The site on this DNA-binding helix-turn-helix protein, from the Terrabacteria group, poses a mixed chemical problem: its helices display aromatic and aliphatic side chains among many acidic ones. A binder has to cover the nonpolar surface while leaving the neighbouring carboxylates either in water or paired with a polar partner.

The target sequence is MDDLDRYIAEQMKDPAFREEHERTRLEFALTELLITARMEQDLTQKELAEKSGVRQSNISRIEKGQAVPSLVTLDKIAKALGKEVQVSFV

The starting nanobody is EVQLQASGGGLVQAGGSLRLSCAASGRTNSIGLMAWFRQAPGKEREFVTAIFWSSGSTSYTDSVKGRFTISRDNAKNTVYLEMNSLKPEDTAVYYCATGTYKLGRGPPTPESKNYWGQGTQVTVSS

The two are predicted to dock like this:
């Protein structure tokens, strides 16, 4: 446990900090899923853009966590990867 | 597998300003919180400021509030620390650090290893 771990553990007592931390985890999950699925098919961002009809710049921003895709955009990307979006609450 | 490079330190007179940079490379989508810590000679390393990578939400230790500003440029995978009204007490080696997430079958979880940049020396003369 290093100094950053100690800082985070103390700040997790604050509800506002905890909410930001949890939101960041969700955004990471989306970007990691998209990056992994694209790379498993050996596609560049440009190739995925061509297949999905989504601009390459938008794919790049989404993968970097700089933009949140709409459901329509996410659906286009998933279909280009041969996948379907499934949503559930757990 | 994130690498951090801190830079921008130097020697400055009290009341002066410096801008530090922390450039991230590797699996940067996995970065959650980016933070600056500092260690003065003979002292323990202490928290200075942090920013959430995606939201831009910030926090500061009390002694730097109003003088230091943390910001980010996610397109360049870089965090900046603008240090104004510098005091001799700010003299330290400044380190940037980050934690990352991993995705398994459940919700994302923090990785146990954190990533630290090499320090950059800030010296404030009186």
């Amino acid at each position: 446990m290093d100094d950053l771990d100690r800082y985070i553990a103390e700040q997790m007592k604050d509800p506002a900090f905890r909410e930001e931390h949890e939101r960041t985890r969700l955004e990471f999950a989306l970007t990691e899923l998209l990056i992994t699925a694209r790379m498993e098919q050996d596609l560049t961002q440009k190739e995925l853009a061509e297949k999905s009809g989504v601009r390459q710049s938008n794919i790049s921003r989404i993968e970097k966590g700089q933009a949140v895709p709409s459901l329509v955009t996410l659906d286009k990307i998933a279909k280009a990867l041969g996948k379907e979006v499934q949503v559930s609450f757990v | 597998e994130v690498q951090l490079q801190a830079s921008g330190g130097g020697l400055v007179q009290a009341g002066g300003s410096l801008r530090l940079s922390c450039a991230a490379s590797g699996r940067t989508n996995s970065i959650g919180l980016m933070a600056w810590f500092r260690q003065a000679p003979g002292k323990e390393r202490e928290f200075v400021t942090a920013i959430f990578w995606s939201s831009g939400s910030t926090s500061y230790t009390d002694s730097v509030k109003g003088r230091f500003t943390i910001s980010r440029d996610n397109a360049k995978n870089t965090v900046y620390l603008e240090m104004n009204s510098l005091k001799p007490e700010d003299t330290a080696v400044y380190y940037c650090a980050t934690g990352t997430y991993k995705l398994g079958r459940g919700p994302p979880t923090p990785e146990s290893k954190n990533y630290w940049g090499q320090g950059t020396q800030v010296t404030v003369s009186s």

Residues are numbered sequentially along each chain, not by an antibody scheme. All structures and binding effects here are computed predictions, and experiments might show otherwise.

At the start, the nanobody's CDR1 reaches target F28 and E32, CDR2 lies over target F17, E20 and H21, and CDR3 runs along the same helical stretch. The end of CDR3 joins framework residues in covering the target's acidic N-terminal segment. Each round mutates the working design, the best so far, and is judged against it.

Round 1 makes G99W in CDR3, following which predicted binding is enhanced. The glycine only grazes target L4, whereas the tryptophan lies against target I8, M12 and H21. Binder Y101 also gains a hydrogen bond to the backbone of target H21. The large indole probably fills a mostly nonpolar space that glycine leaves empty. G99W is carried forward.

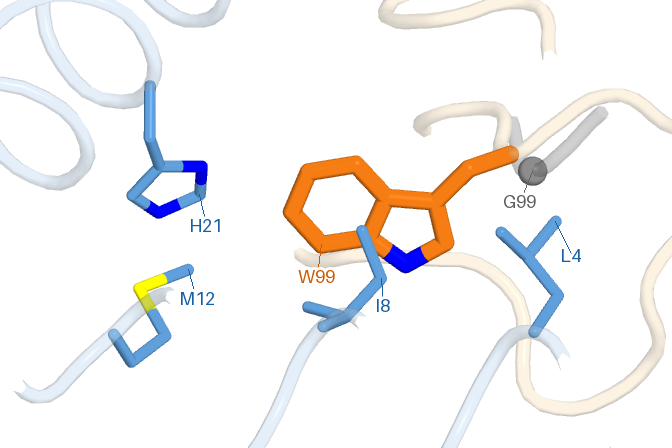
G99W with target L4, I8, M12 and H21, showing the old side chain in gray, the new one in orange and the target's residues in blue. Throughout, dashed lines are the polar contacts of just the one model drawn; the text counts only contacts that most of the models share.

In round 2, F52W/S54N in CDR2 appears to improve modelled binding. W52 keeps the phenylalanine's contacts with target F17, E20 and H21 and extends to T24. N54 hydrogen-bonds to target E27, as serine does, and also rests against it. Both larger side chains seem to add coverage while preserving the existing chemistry, though their contributions cannot be separated. Both join the working design.

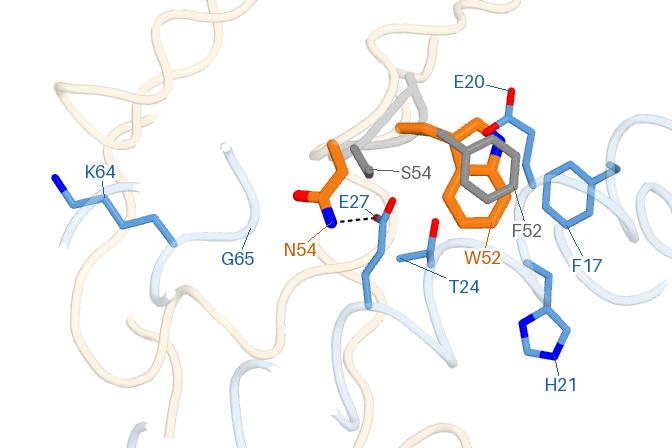
F52W/S54N beside target F17, E20, H21, T24 and E27.

Round 3 tries I31P/W52Q/S55R, and next to the working design this variant is predicted to bind far worse. It cannot be placed reliably on the target, so only the old contacts offer clues. The mutations remove the ring spanning target F17 to T24 and the hydroxyl bonded to target E20. Binder I31 makes little contact, but proline there might distort CDR1. None is kept.

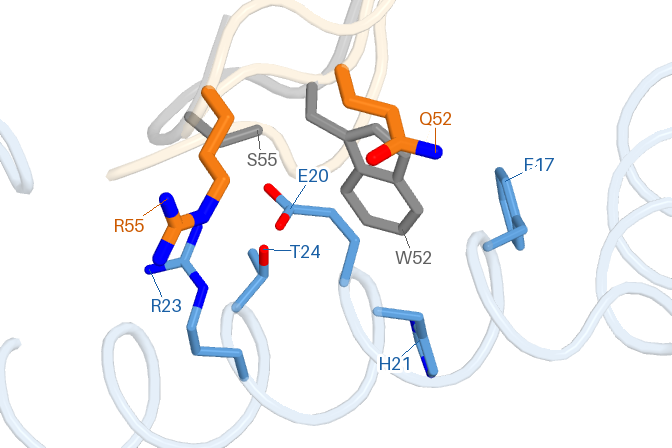
W52Q/S55R with target F17, E20, H21, R23 and T24.

The L103V variant of round 4 looks, in the prediction, like neither a better nor a worse binder than the working design. At this CDR3 position both side chains touch target F28 and E32, so leucine's extra carbon seems to add little. Leucine stays.

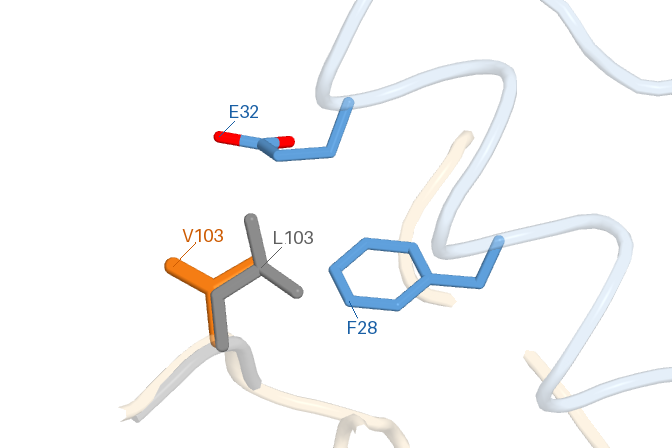
L103V next to target F28 and E32.

Following S59R/N114L in round 5, computed binding is greatly reduced. In CDR2, R59 trades serine's hydrogen bond to target Y7 for one to Q11, a salt bridge with D14 and contact with F17. In CDR3, L114 still touches target D2 and L4 but cannot reproduce asparagine's hydrogen bonds to D2 and D5. Binder N29 also loses its hold on target T31 and I35. Covering carboxylates with hydrocarbon is a plausible cost, although the arginine may share the blame. The pair is dropped.

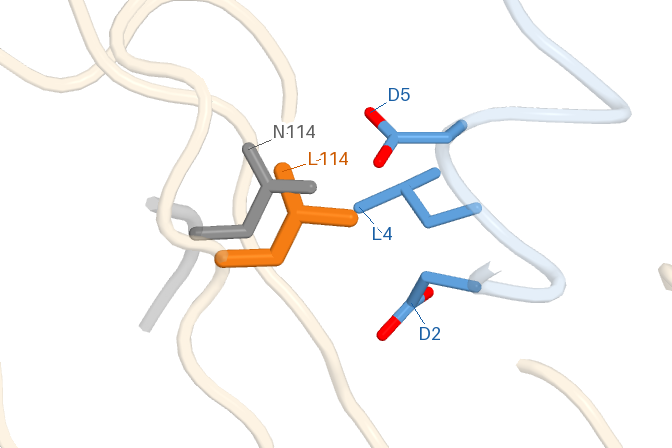
N114L among target D2, L4 and D5.

Round 6 introduces S59P/T98G/Y101I, which appears to impair predicted binding severely. In CDR3, I101 remains against target T24, R25 and F28, but gives up tyrosine's packing with H21 and its hydrogen bonds to that residue's side chain and backbone. P59 loses the bond to target Y7, while binder position 98 hardly meets the target either way. Lost hydrogen bonds may explain the result, as may the altered backbone preferences of proline and glycine. The working design stands.

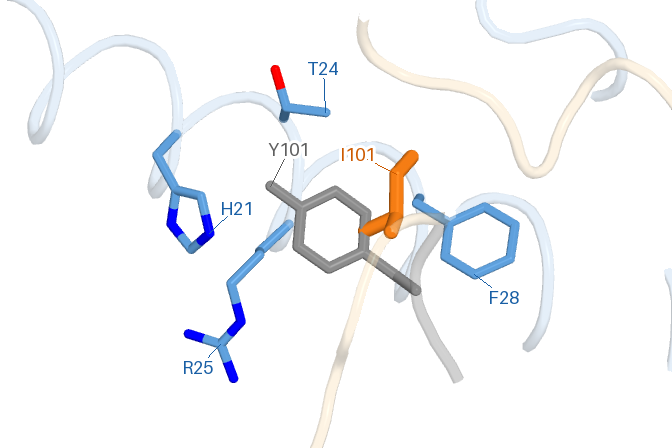
Y101I with target H21, T24, R25 and F28.

Round 7 tests W52R/P108W, which is expected to bind far worse than the working design. R52 forms a salt bridge with target E20 and still meets F17, but no longer covers H21 or T24. In CDR3, W108 touches target L26 in place of proline's contacts with R25, F28 and A29, and the backbone hydrogen bond to R25 goes too. The new charge pair apparently cannot offset the packing lost across both loops, and neither mutation is retained.

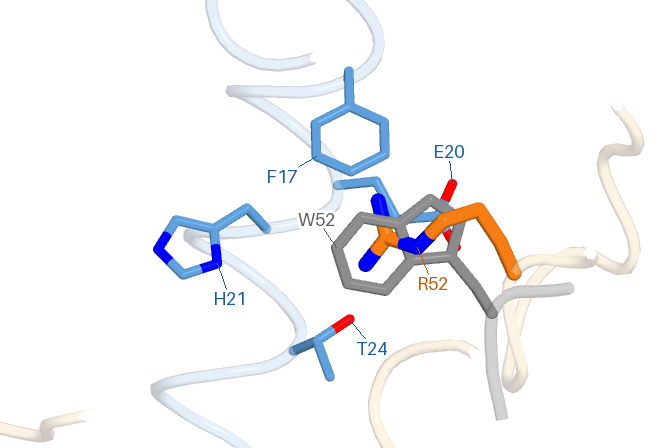
W52R facing target F17, E20, H21 and T24.

In round 8, the W52K/N54S variant is modelled as a far worse binder than the working design. Lysine, like arginine, pairs with target E20 and leaves H21 and T24. S54 loses contact with target E27, and binder Y101 loses its hydrogen bonds to target H21. Serine does bond to E27 in the starting design, so its behaviour may depend on its neighbours. These two rounds suggest that a ring suits binder position 52 better than a positive charge, though neither isolates it. Both mutations are discarded.

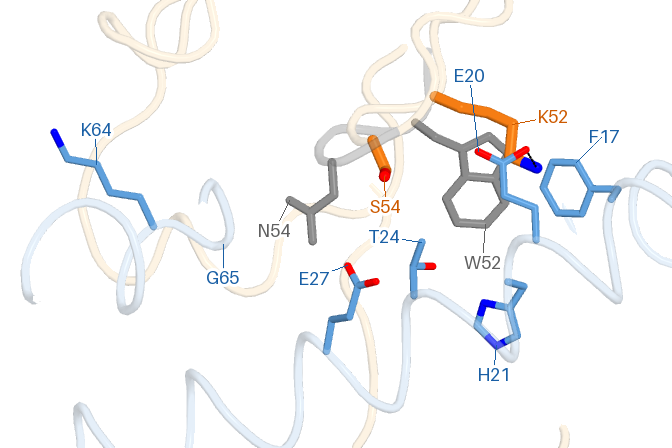
W52K/N54S near target F17, E20, H21, T24 and E27.

Following R27N/P108I in round 9, predicted binding is essentially unaltered. In CDR1, N27 gives up the salt bridge to target E32, and binder N29 loses its contacts with target T31, E32 and I35. I108 reproduces proline's contacts, while binder G104 gains a backbone hydrogen bond to target E32. Either those CDR1 contacts are worth little or gains elsewhere balance them. The working design is unchanged.

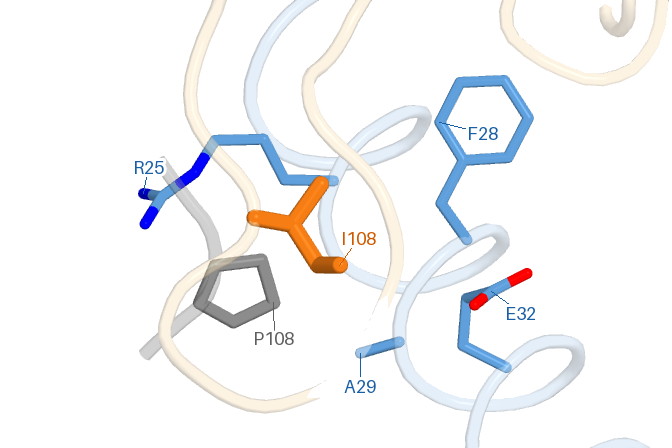
P108I alongside target R25, F28, A29 and E32.

Round 10 brings R27Y/S55T/Y101W, which appears to impair computed binding. Y27 replaces the salt bridge to target E32 with a hydrogen bond and packing, and T55 keeps the bond to target E20 while reaching R23. W101 covers the same residues as tyrosine but makes no hydrogen bond to target H21. Binder N29 disengages again. Since that also happens in round 9 without a net penalty, the missing tyrosine hydroxyl is a reasonable, unproven suspect. The variant is set aside.

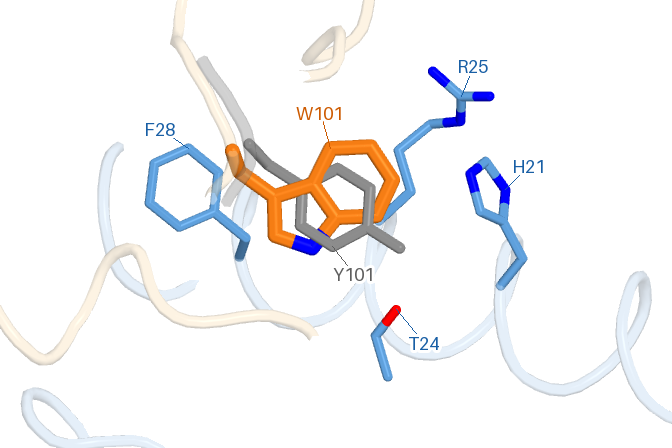
Y101W against target H21, T24, R25 and F28.

Round 11 makes P110I in CDR3, and the variant is predicted to bind about as well as the working design. Proline touches target H21, whereas isoleucine sits on target R25, F28 and A29. Binder P108 meanwhile lets go of target R25 and F28, so one loop residue seems simply to take over from another. The mutation is not adopted in this round.

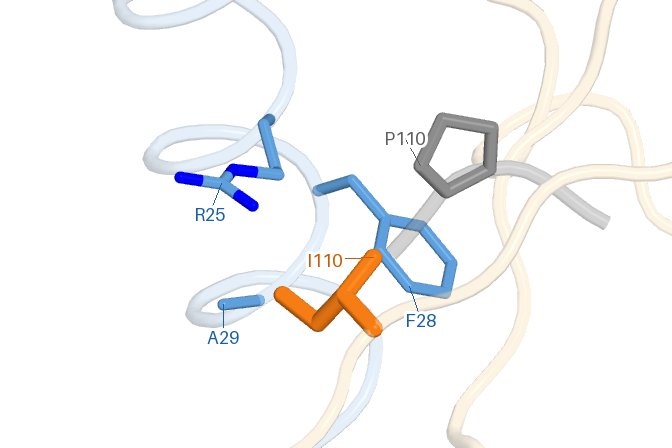
P110I with target R25, F28 and A29, the old binder laid onto the new pose.

The S55D/S57K variant of round 12 looks like a worse binder than the working design in the prediction. Both CDR2 serines hydrogen-bond to target E20. D55 gains a salt bridge with target R23 but brings its negative charge close to E20, and K57 merely leans on E20 without forming a salt bridge. Repulsion and the loss of both hydroxyls probably outweigh the gain. The serines stay.

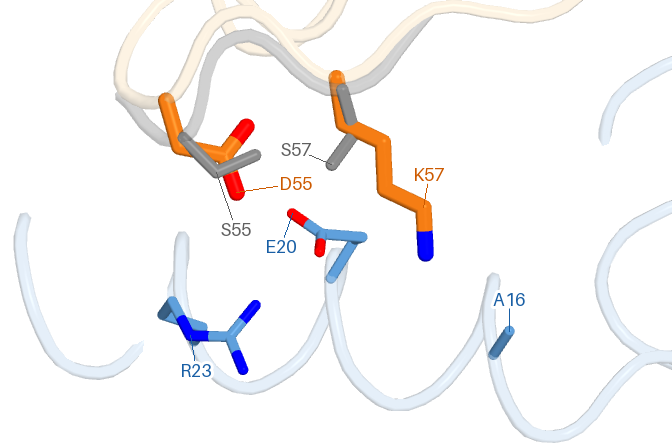
S55D/S57K around target A16, E20 and R23.

Following N114S in round 13, modelled binding is about the same. Serine preserves the hydrogen bonds to target D2 and D5 and loses the packing against D2 and L4. Leucine in round 5 does the reverse, which suggests that polar pairing matters more here than bulk. The working design keeps asparagine.

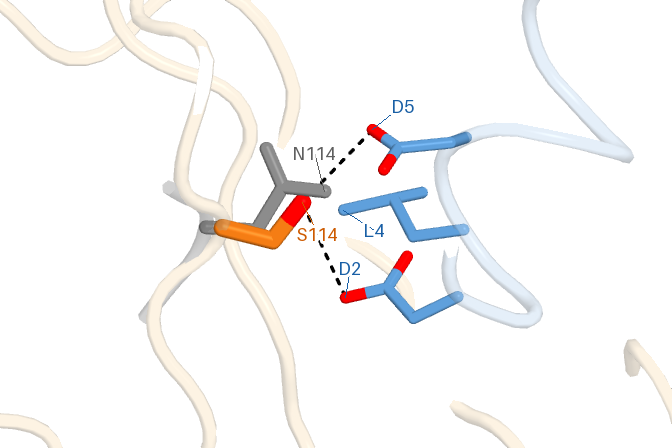
N114S among target D2, L4 and D5.

In round 14, Y101R/P107Y/N114Q appears to impair predicted binding greatly. No dependable complex emerges, leaving the new contacts unknown. These CDR3 mutations replace the tyrosine bonded to target H21, remove a proline that only brushes target R25 but may shape the loop, and lengthen the amide facing target D2 and D5. Any of them could contribute, and all are dropped.

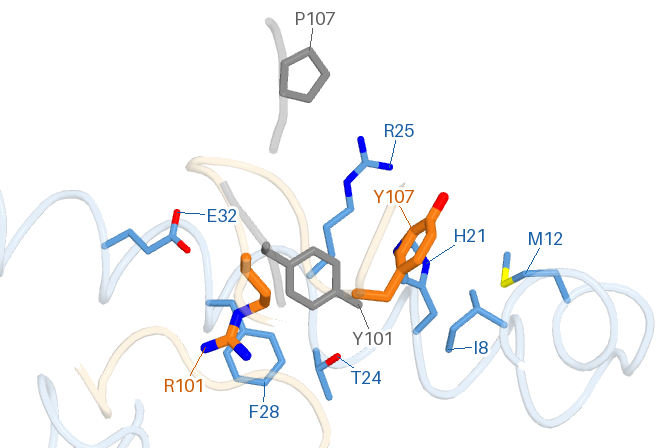
Y101R/P107Y with target residues including H21, T24, R25 and F28.

Round 15 combines N29Y/W52F/P110I, and next to the working design its computed binding is far worse. Y29 spreads over target F28, T31, E32, I35 and K64, keeping a hydrogen bond to E32 but not to T31. F52 holds target F17 and E20 but loses H21 and T24, and I110 again displaces binder P108. Because P110I alone is neutral, suspicion falls on the other mutations or their combination. Wider contact in CDR1 does not rescue the variant, and it is not kept.

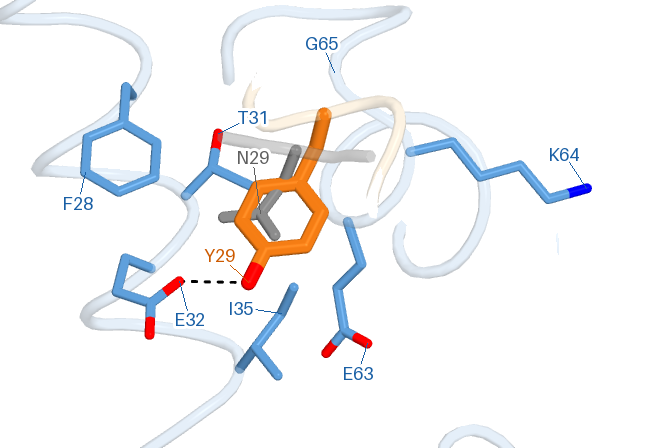
N29Y beside target F28, T31, E32, I35 and K64.

In round 16, the K102R/P110I/S112T variant is modelled as a better binder than the working design. I110 takes over target R25 and F28 from binder P108, and binder L33 regains target F17. R102 only skims target F28, as lysine does, and T112 has no stable contact where serine grazes target D5. The contacts do not explain the gain. With P110I neutral alone, an effect of the combination on CDR3 shape is possible. All three are carried forward.

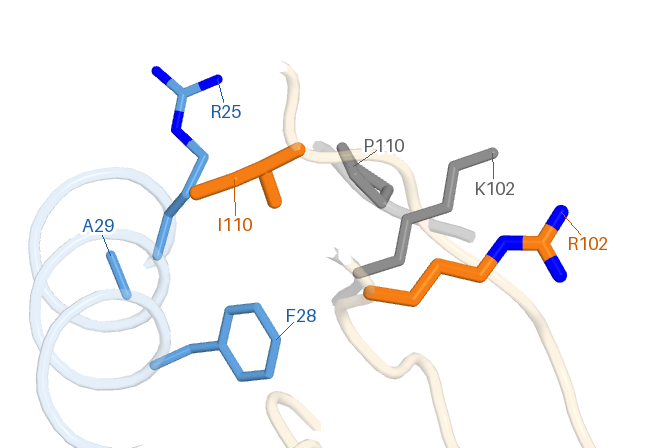
K102R/P110I with target R25, F28 and A29, the old binder laid onto the new pose.

Following L33S/T98D/N114G in round 17, predicted binding is greatly reduced, and the variant's placement is too uncertain to interpret. The mutations remove the CDR1 leucine touching target F17 and the side chain bonded to target D2 and D5. D98 may also bring negative charge near that acidic segment. The cause remains unresolved, and none is adopted.

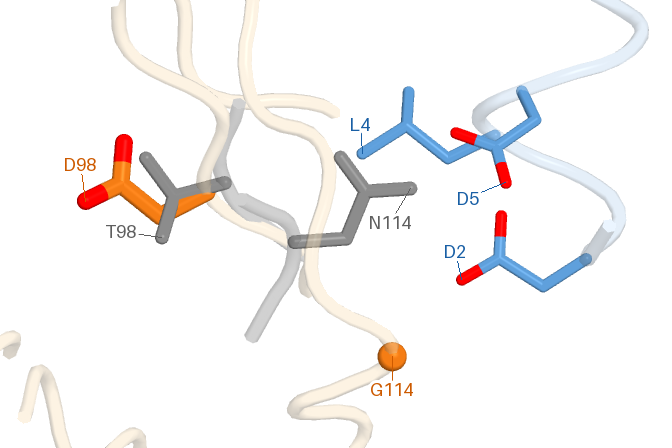
T98D/N114G with target D2, L4 and D5, the variant laid onto the earlier design's pose.

The best design overall is that of round 16, carrying F52W/S54N/G99W/K102R/P110I/S112T. It is predicted to bind far better than the start, and its interface is modelled with confidence.

Its sequence is EVQLQASGGGLVQAGGSLRLSCAASGRTNSIGLMAWFRQAPGKEREFVTAIWWNSGSTSYTDSVKGRFTISRDNAKNTVYLEMNSLKPEDTAVYYCATWTYRLGRGPPTIETKNYWGQGTQVTVSS

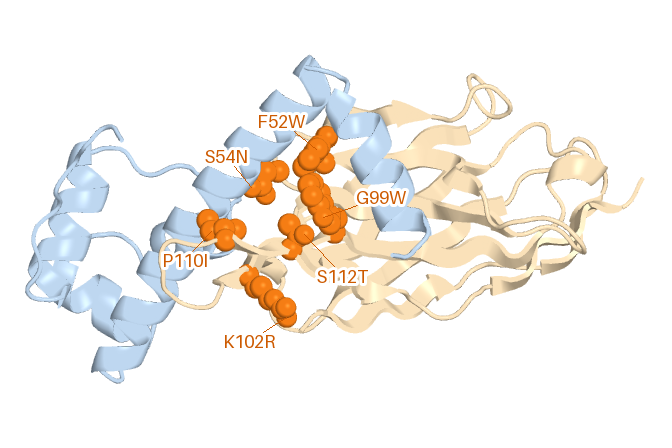
The whole final complex, with the target pale blue, the binder pale orange and the side chains that differ from the start as orange spheres.

For this target, the predictions favor aromatic side chains gathered around its H21. Binder W99, the only gain traced to a single mutation, covers target I8, M12, F17 and H21. Binder W52 spans target F17, E20, H21 and T24, and binder Y101 combines packing along the helix with hydrogen bonds to H21. Every variant that replaces W52 or Y101 fares worse, although always alongside other mutations.

Around this core, the predictions favor small, neutral hydrogen-bond donors: binder N54 for target E27, S55 and S57 for target E20, S59 for target Y7, and asparagine or serine at 114 for target D2 and D5. Framework F37, R45, F47 and W116 cover the target's N-terminal segment, but their importance is untested. There is more latitude near target F28, where the binder accepts leucine or valine at 103 and a nonpolar contact from either 108 or 110. Isoleucine at 110 is favored only in company with R102 and T112.

With the caution that these lessons come from combined mutations, the predictions argue against placing acidic side chains beside the target's carboxylates, removing the donor at binder position 114, or exchanging an aromatic contact for a salt bridge simply because the target is acidic.